User: The target is a bacterial RNA-binding S4 domain-containing protein, possibly just one domain of it. Where does this 93-residue minibinder sit on it?

Target sequence: MSTAKPTAKATAAEKIEIRADPIELTQLLKFAGLFESGGEAKHAINNGAVTVNGAVETAARKKILHGDVISCAGQTLVVKSLSK

Starting binder: SFNRREALAAAREHVRSLSASERRRFIRNLRSWVRHELGEEDFMDMLRLSGFSEELRADFARMFRAARRRFYRSMRRFLRDLRREFADDFRPR

A model of the two together, with the target as the first chain:
Amino acid sequence: MSTAKPTAKATAAEKIEIRADPIELTQLLKFAGLFESGGEAKHAINNGAVTVNGAVETAARKKILHGDVISCAGQTLVVKSLSK
Amino acid sequence: SFNRREALAAAREHVRSLSASERRRFIRNLRSWVRHELGEEDFMDMLRLSGFSEELRADFARMFRAARRRFYRSMRRFLRDLRREFADDFRPR
């Protein structure tokens, strides 16, 4: 049995500031520091471990925009785009 | 024209223009990138999401492709310099 090795963090929501839109879900998870590589992030997404705005998301290239709420590994991220 | 020293200085200036929270995330991501010797795509994504200009990103892509091993050494040095300059960003409030 092989599970993704999450870097467990505090359960409070974290605001993730980005300066480019759109961003893919894998890029966001790596940028936020939840995974060390895009491959690890893709694996977690494909296995249903990630939700976007409350719904399980399995598309690694899902477009993420300002205000989207991402949950993974007990951690919640709120995307804030600074490009607009 | 392209110049390594100028590109690194411009990158440092850009990081200086970020908010404290943005600088903390960039520095953490750069540290992870260096520690795990990640690839060009991951590096360019980090720069783009942190608002680096297209011109500056192209400069760094050129540096990476020209001498990958030297690039990792340059980024370790860059990381050290950033952590020193922005140490206050990591102090408890």

Expert: The site includes the target's strand from Glu14 to Ile18, the following loop with Arg19, a helix bearing Gln27 and Phe31, and Glu36 beyond it. The binder meets it mainly with its second and third helices. Every structure and binding effect here is computed, not measured.

User: Taking each candidate against the best design so far, is L49V harmful or helpful?

Expert: Harmful, the prediction says. Leu49, in the binder's third helix, rests against the target's Ile23 and Phe31 and makes a backbone hydrogen bond with Arg19. Valine keeps these and adds Ile18, so lost contacts are not the explanation. Its shorter, branched side chain may fit less well.

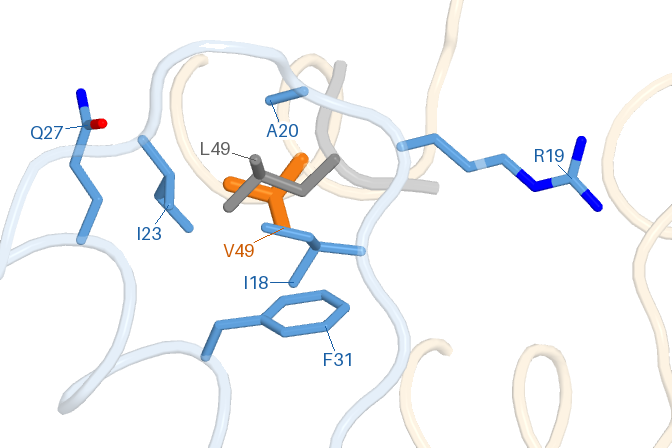
L49V near the target's Ile18, Ile23 and Phe31, with the old side chain gray, the new one orange and target residues blue. In every panel, a dashed line is a polar contact in that particular model; the discussion ignores those that don't recur across predictions.

User: Quick question: does L18E make the binder bind better?

Expert: No, predicted binding is far worse. Leu18, in a binder loop, lies against the target's Arg19. Glutamate could in principle pair with that arginine, but the candidate has no reliable placement. Nonpolar contact may matter more here.

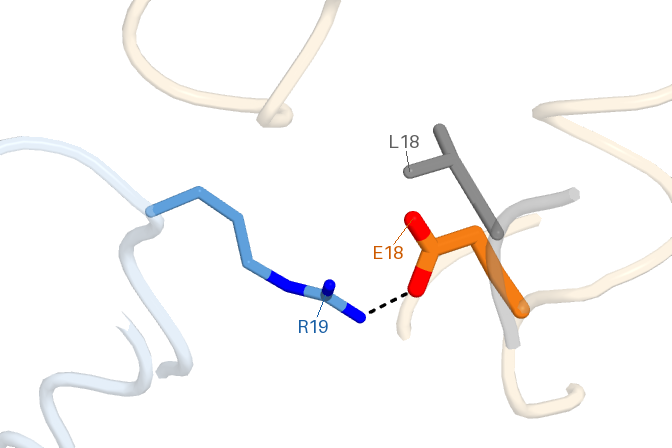
L18E beside the target's Arg19.

User: Does the R25E variant bind more tightly than the best design so far?

Expert: No; it is predicted to be much weaker. From the second helix, Arg25 forms a salt bridge with the target's Glu14, touches Phe31 and hydrogen-bonds to the Ala32 backbone. No trustworthy pose emerges with glutamate, which would probably repel Glu14 and cannot donate that hydrogen bond.

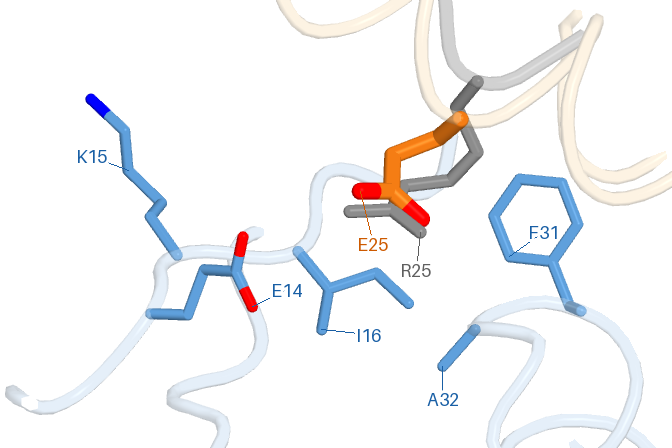
R25E with the target's Glu14, Phe31 and Ala32.

User: What does D45E do to the strength of the complex?

Expert: Nothing notable, as modelled. Asp45, in the third helix, touches and hydrogen-bonds to the target's Gln27. The longer glutamate does both too, and Asp45 stays.

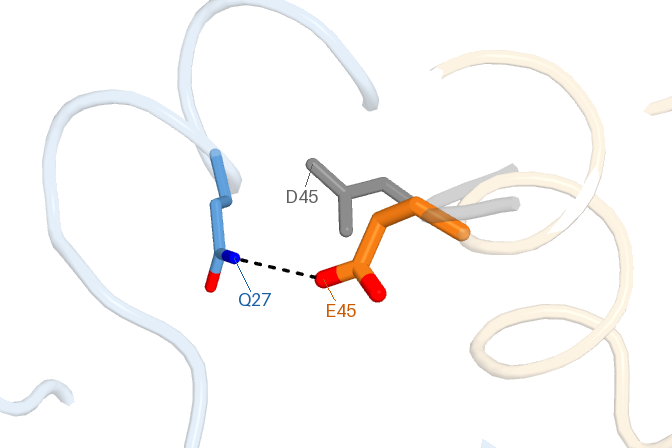
D45E beside the target's Gln27.

User: Are E22R and D45Y together harmful or helpful?

Expert: Very harmful, by prediction, and the binding arrangement becomes uncertain. The binder's Glu22, in the second helix, touches the target's Glu17 and Leu82 and pairs with Arg19, so arginine there would face a like charge. Tyrosine at 45 puts a bulky ring where a small acid meets Gln27. Either change could be responsible.

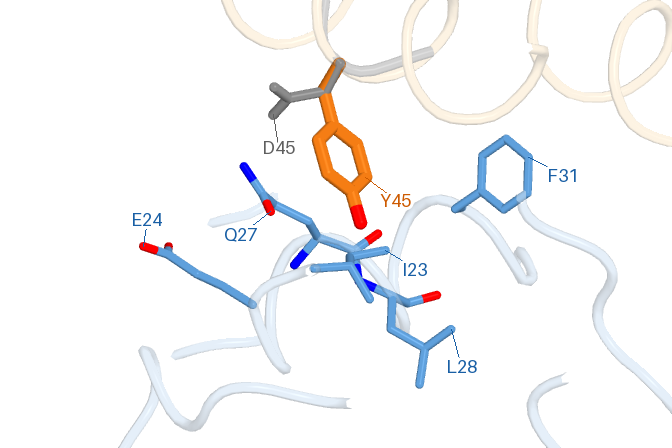
D45Y, laid onto the earlier design's pose, near the target's Ile23, Gln27 and Phe31.

User: Does R25L with R48Q improve binding?

Expert: No, computed binding drops sharply, with no dependable pose. Leucine at binder position 25 cannot supply the salt bridge to Glu14 or the hydrogen bond to Ala32. Arg48, in the third helix, reaches the target's Ala20 and Gln27, and glutamine is shorter and uncharged. Their separate effects are unknown.

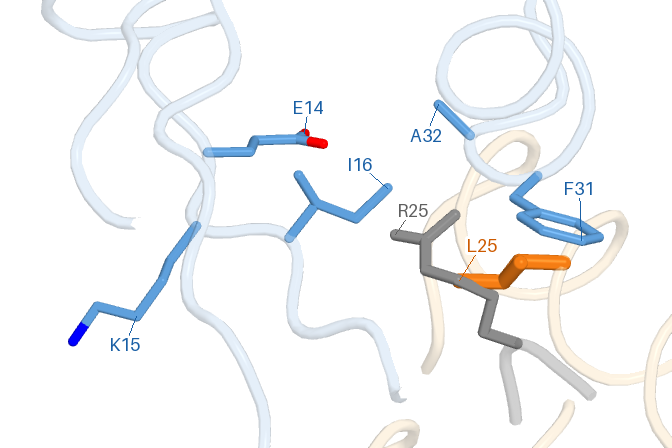
R25L with the target's Glu14, Phe31 and Ala32.

User: Does the N29M variant hold the target more tightly?

Expert: No; its predicted hold is far weaker. Asn29, in the second helix, hydrogen-bonds to the backbone of the target's Phe31. Methionine only leans against that residue, and the binder's Glu22 now sits near the like-charged target Glu17. Giving up a polar contact without gaining another may be the cost.

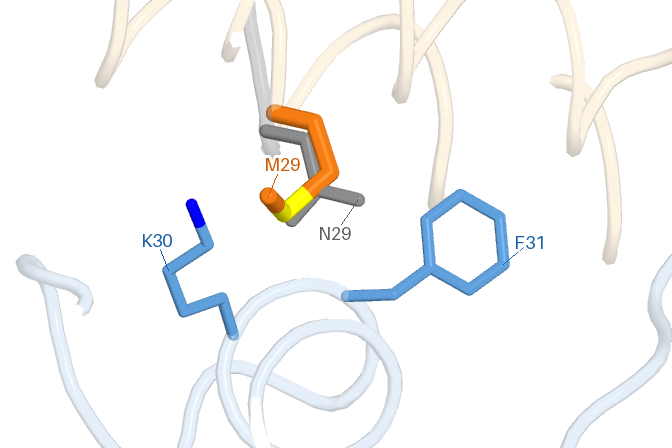
N29M beside the target's Lys30 and Phe31.

User: What do F2Y and L47V together do to the complex?

Expert: They strengthen it in the prediction. Neither binder position, 2 in the opening loop or 47 in the third helix, keeps a consistent contact with the target before or after. The contacts do not explain the gain, and neither change can be credited alone. Both carry forward.

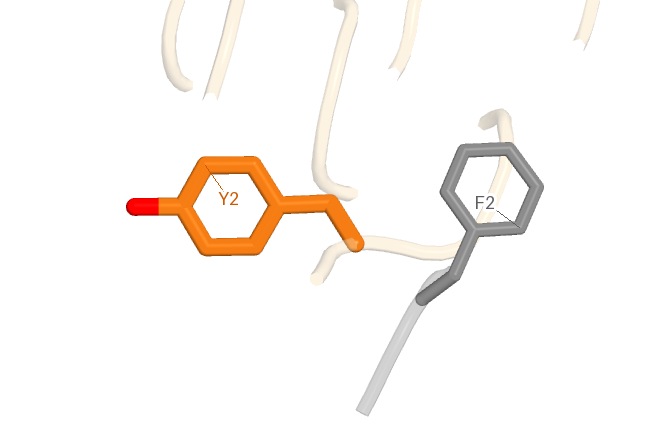
F2Y, with no target residue close enough to be drawn.

User: Is S50H harmful or helpful?

Expert: Strongly harmful, as computed. Ser50, at the end of the third helix, only grazes the target's Arg19 and Phe31. Histidine presses against Phe31, while the binder's Asp45 loses its close fit against Gln27. The larger side chain may nudge the helix out of place.

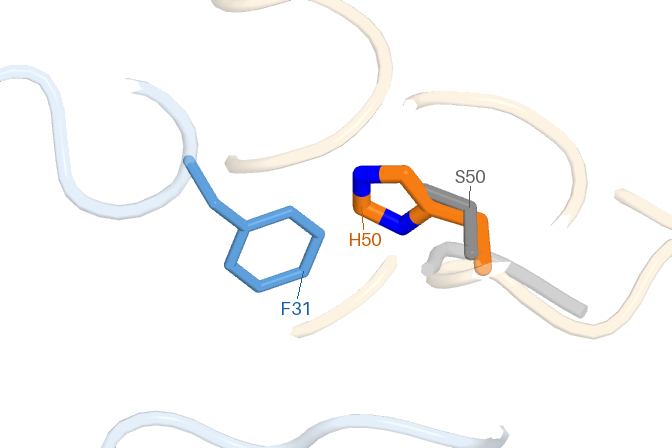
S50H beside the target's Phe31.

User: Does L49A make it bind better?

Expert: No, it is expected to bind far worse, and its position on the target is unresolved. The binder's Leu49 now contacts Ile23, Gln27 and Phe31, and a methyl group could hardly fill that space. Together with valine, this suggests that the largely hydrophobic patch needs leucine's reach.

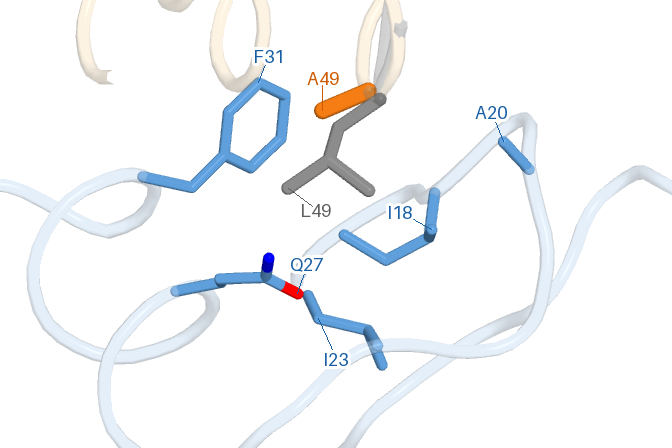
L49A, laid onto the earlier design's pose, near the target's Ile23, Gln27 and Phe31.

User: Does the H36R variant bind more tightly than the best design so far?

Expert: Yes, it is predicted to bind more tightly. His36, in the binder's second helix, lies against the target's Glu36. Arginine keeps that contact and adds a salt bridge, while the binder's Leu49 gains contact with Ile18. A positive charge plausibly suits this acidic spot, and H36R is kept.

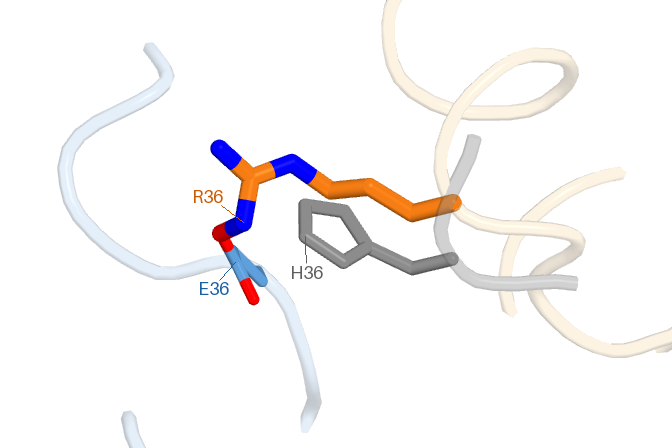
The binder's H36R beside the target's Glu36.

User: What does N29R do to the strength of the complex?

Expert: It strengthens the modelled complex. Asparagine's hydrogen bond to the Phe31 backbone goes, but arginine lies along the target's Phe31 and Gly33 and forms a salt bridge with Glu36. The binder's Ser32 also gains a hydrogen bond to Glu36, while its Arg36 loses the salt bridge there. Unlike methionine, arginine offers both length and a charged tip, which may explain the difference. This becomes the best design so far.

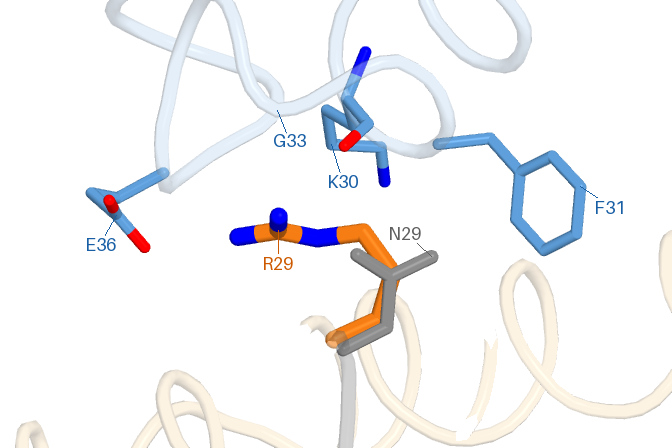
N29R with the target's Phe31, Gly33 and Glu36.

User: Is R36K harmful or helpful?

Expert: Neither, according to the prediction. The binder's Arg36 now only brushes the target's Glu36. Lysine makes closer contact and a salt bridge, but with Arg29 already serving that glutamate, a second partner may add little. Arg36 stays.

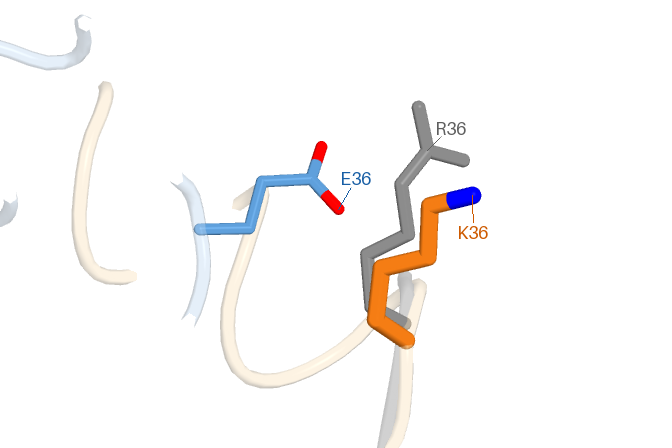
The binder's R36K beside the target's Glu36.

User: Does S21T with D45E improve binding?

Expert: No, predicted binding falls steeply. Ser21, in the second helix, hydrogen-bonds to the target's Glu17, and threonine holds no lasting contact. Asp45 by now engages both Gln27 and Lys30; glutamate keeps the Lys30 salt bridge but loses the Gln27 hydrogen bond. Contacts also shift around the binder's Arg29, Arg36 and Leu49. This candidate alone cannot separate the two changes.

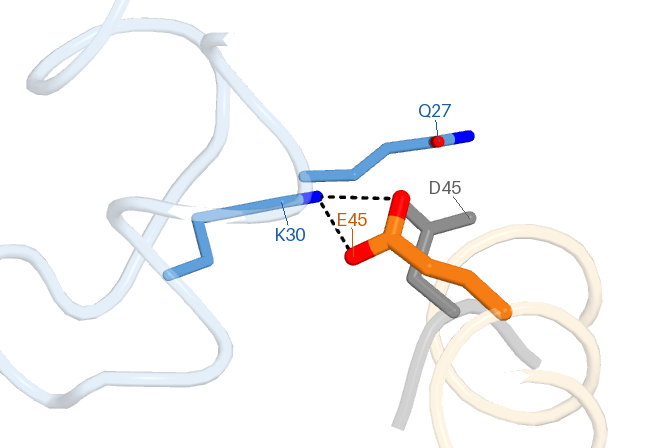
D45E with the target's Gln27 and Lys30.

User: Does the variant with D45S and G51W bind more tightly?

Expert: No; computed binding is much weaker, with no convincing pose. Serine at binder position 45 lacks the charge to pair with the target's Lys30. Gly51, in the loop after the third helix, skims Arg19, and tryptophan could crowd it or strain the turn. Either or both may be at fault.

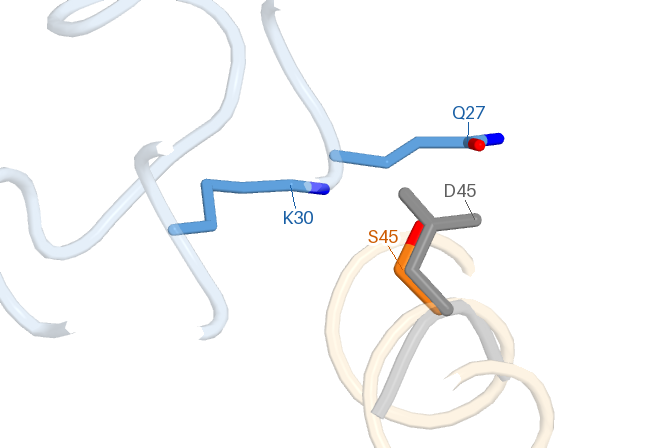
D45S, laid onto the earlier design's pose, with the target's Gln27 and Lys30.

User: What does L18R do to the complex?

Expert: It weakens it, as modelled. The binder's new arginine still touches the target's Arg19, as leucine does, but brings two positive charges together. Since glutamate also fares poorly here, an uncharged, nonpolar side chain seems the better partner.

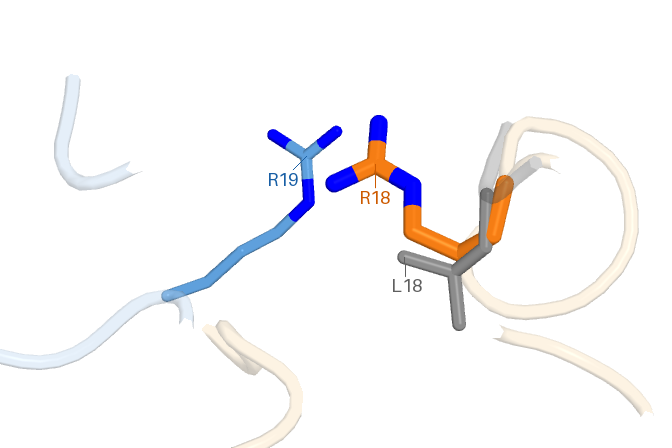
L18R beside the target's Arg19.

User: Is D45E alone harmful or helpful on the best design so far?

Expert: Very harmful in this prediction, although it is neutral in the starting design. Glutamate keeps the Gln27 hydrogen bond and the Lys30 salt bridge. However, the binder's Arg25 loses a hydrogen bond to the Phe31 backbone and Arg29 leaves Gly33, despite gains at Arg36 and Leu49. The extra length may shift an interface that now fits differently. It also shows that this change can cause a large loss without S21T.

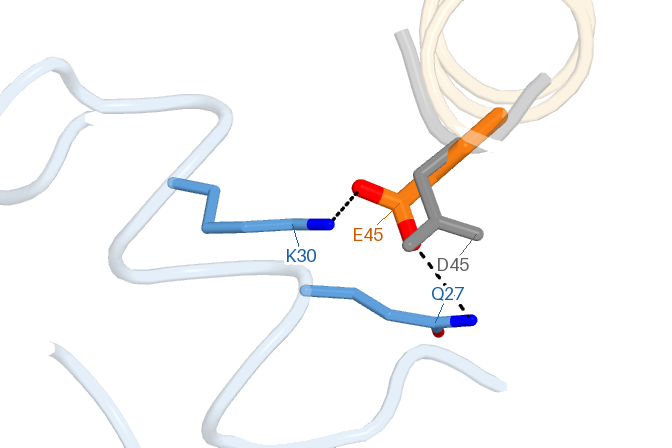
D45E with the target's Gln27 and Lys30.

User: Does S50D make the binder bind better?

Expert: No, it is predicted to bind far worse. Aspartate sits against the target's Phe31, which serine scarcely reaches. The binder's Arg25 loses its hydrogen bonds to the Phe31 and Ala32 backbone and Arg29 loses Gly33, though Arg36 and Leu49 gain contacts. As with histidine, added bulk beside Phe31 may disturb the fit, and a charge is an awkward neighbor for that ring.

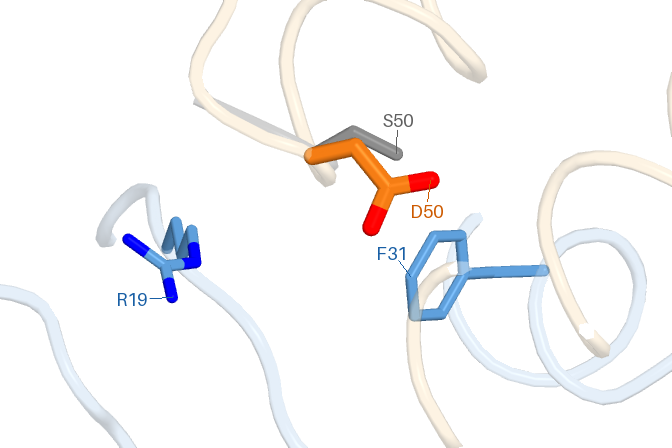
S50D near the target's Arg19 and Phe31.

User: Which design is best overall?

Expert: The one carrying F2Y, L47V, H36R and N29R. It is predicted to bind far better than the start, with a confidently modelled interface.

Final binder: SYNRREALAAAREHVRSLSASERRRFIRRLRSWVRRELGEEDFMDMVRLSGFSEELRADFARMFRAARRRFYRSMRRFLRDLRREFADDFRPR

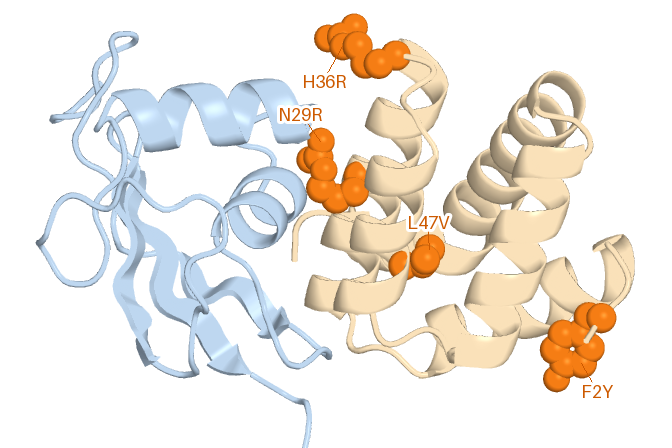
The whole final complex, with the target pale blue, the binder pale orange and the side chains that differ from the start as orange spheres.

User: So what does this target want from a binder?

Expert: The predictions favor a hydrophobic center ringed by matched polar contacts. At the center, the binder's Leu49 meets the target's Ile18, Ala20, Gln27 and Phe31. Long, positive side chains suit the acidic residues: Arg25 for Glu14 and the backbone of Phe31 and Ala32, and Arg29 for Glu36, supported by Ser32 and by arginine or lysine at binder position 36.

The target's basic residues take acids, with the binder's Glu22 at Arg19 and Asp42 and Asp45 at Lys30. Ser21 bonds to the target's Glu17 and Arg48 to Gln27, though the individual worth of Ser21, Glu22, Asp42 and Arg48 is untested.

The predictions argue against shrinking the binder's Leu49, charging Leu18, reversing the charge at 25, putting methionine at 29, enlarging Ser50, or lengthening Asp45 in the final interface.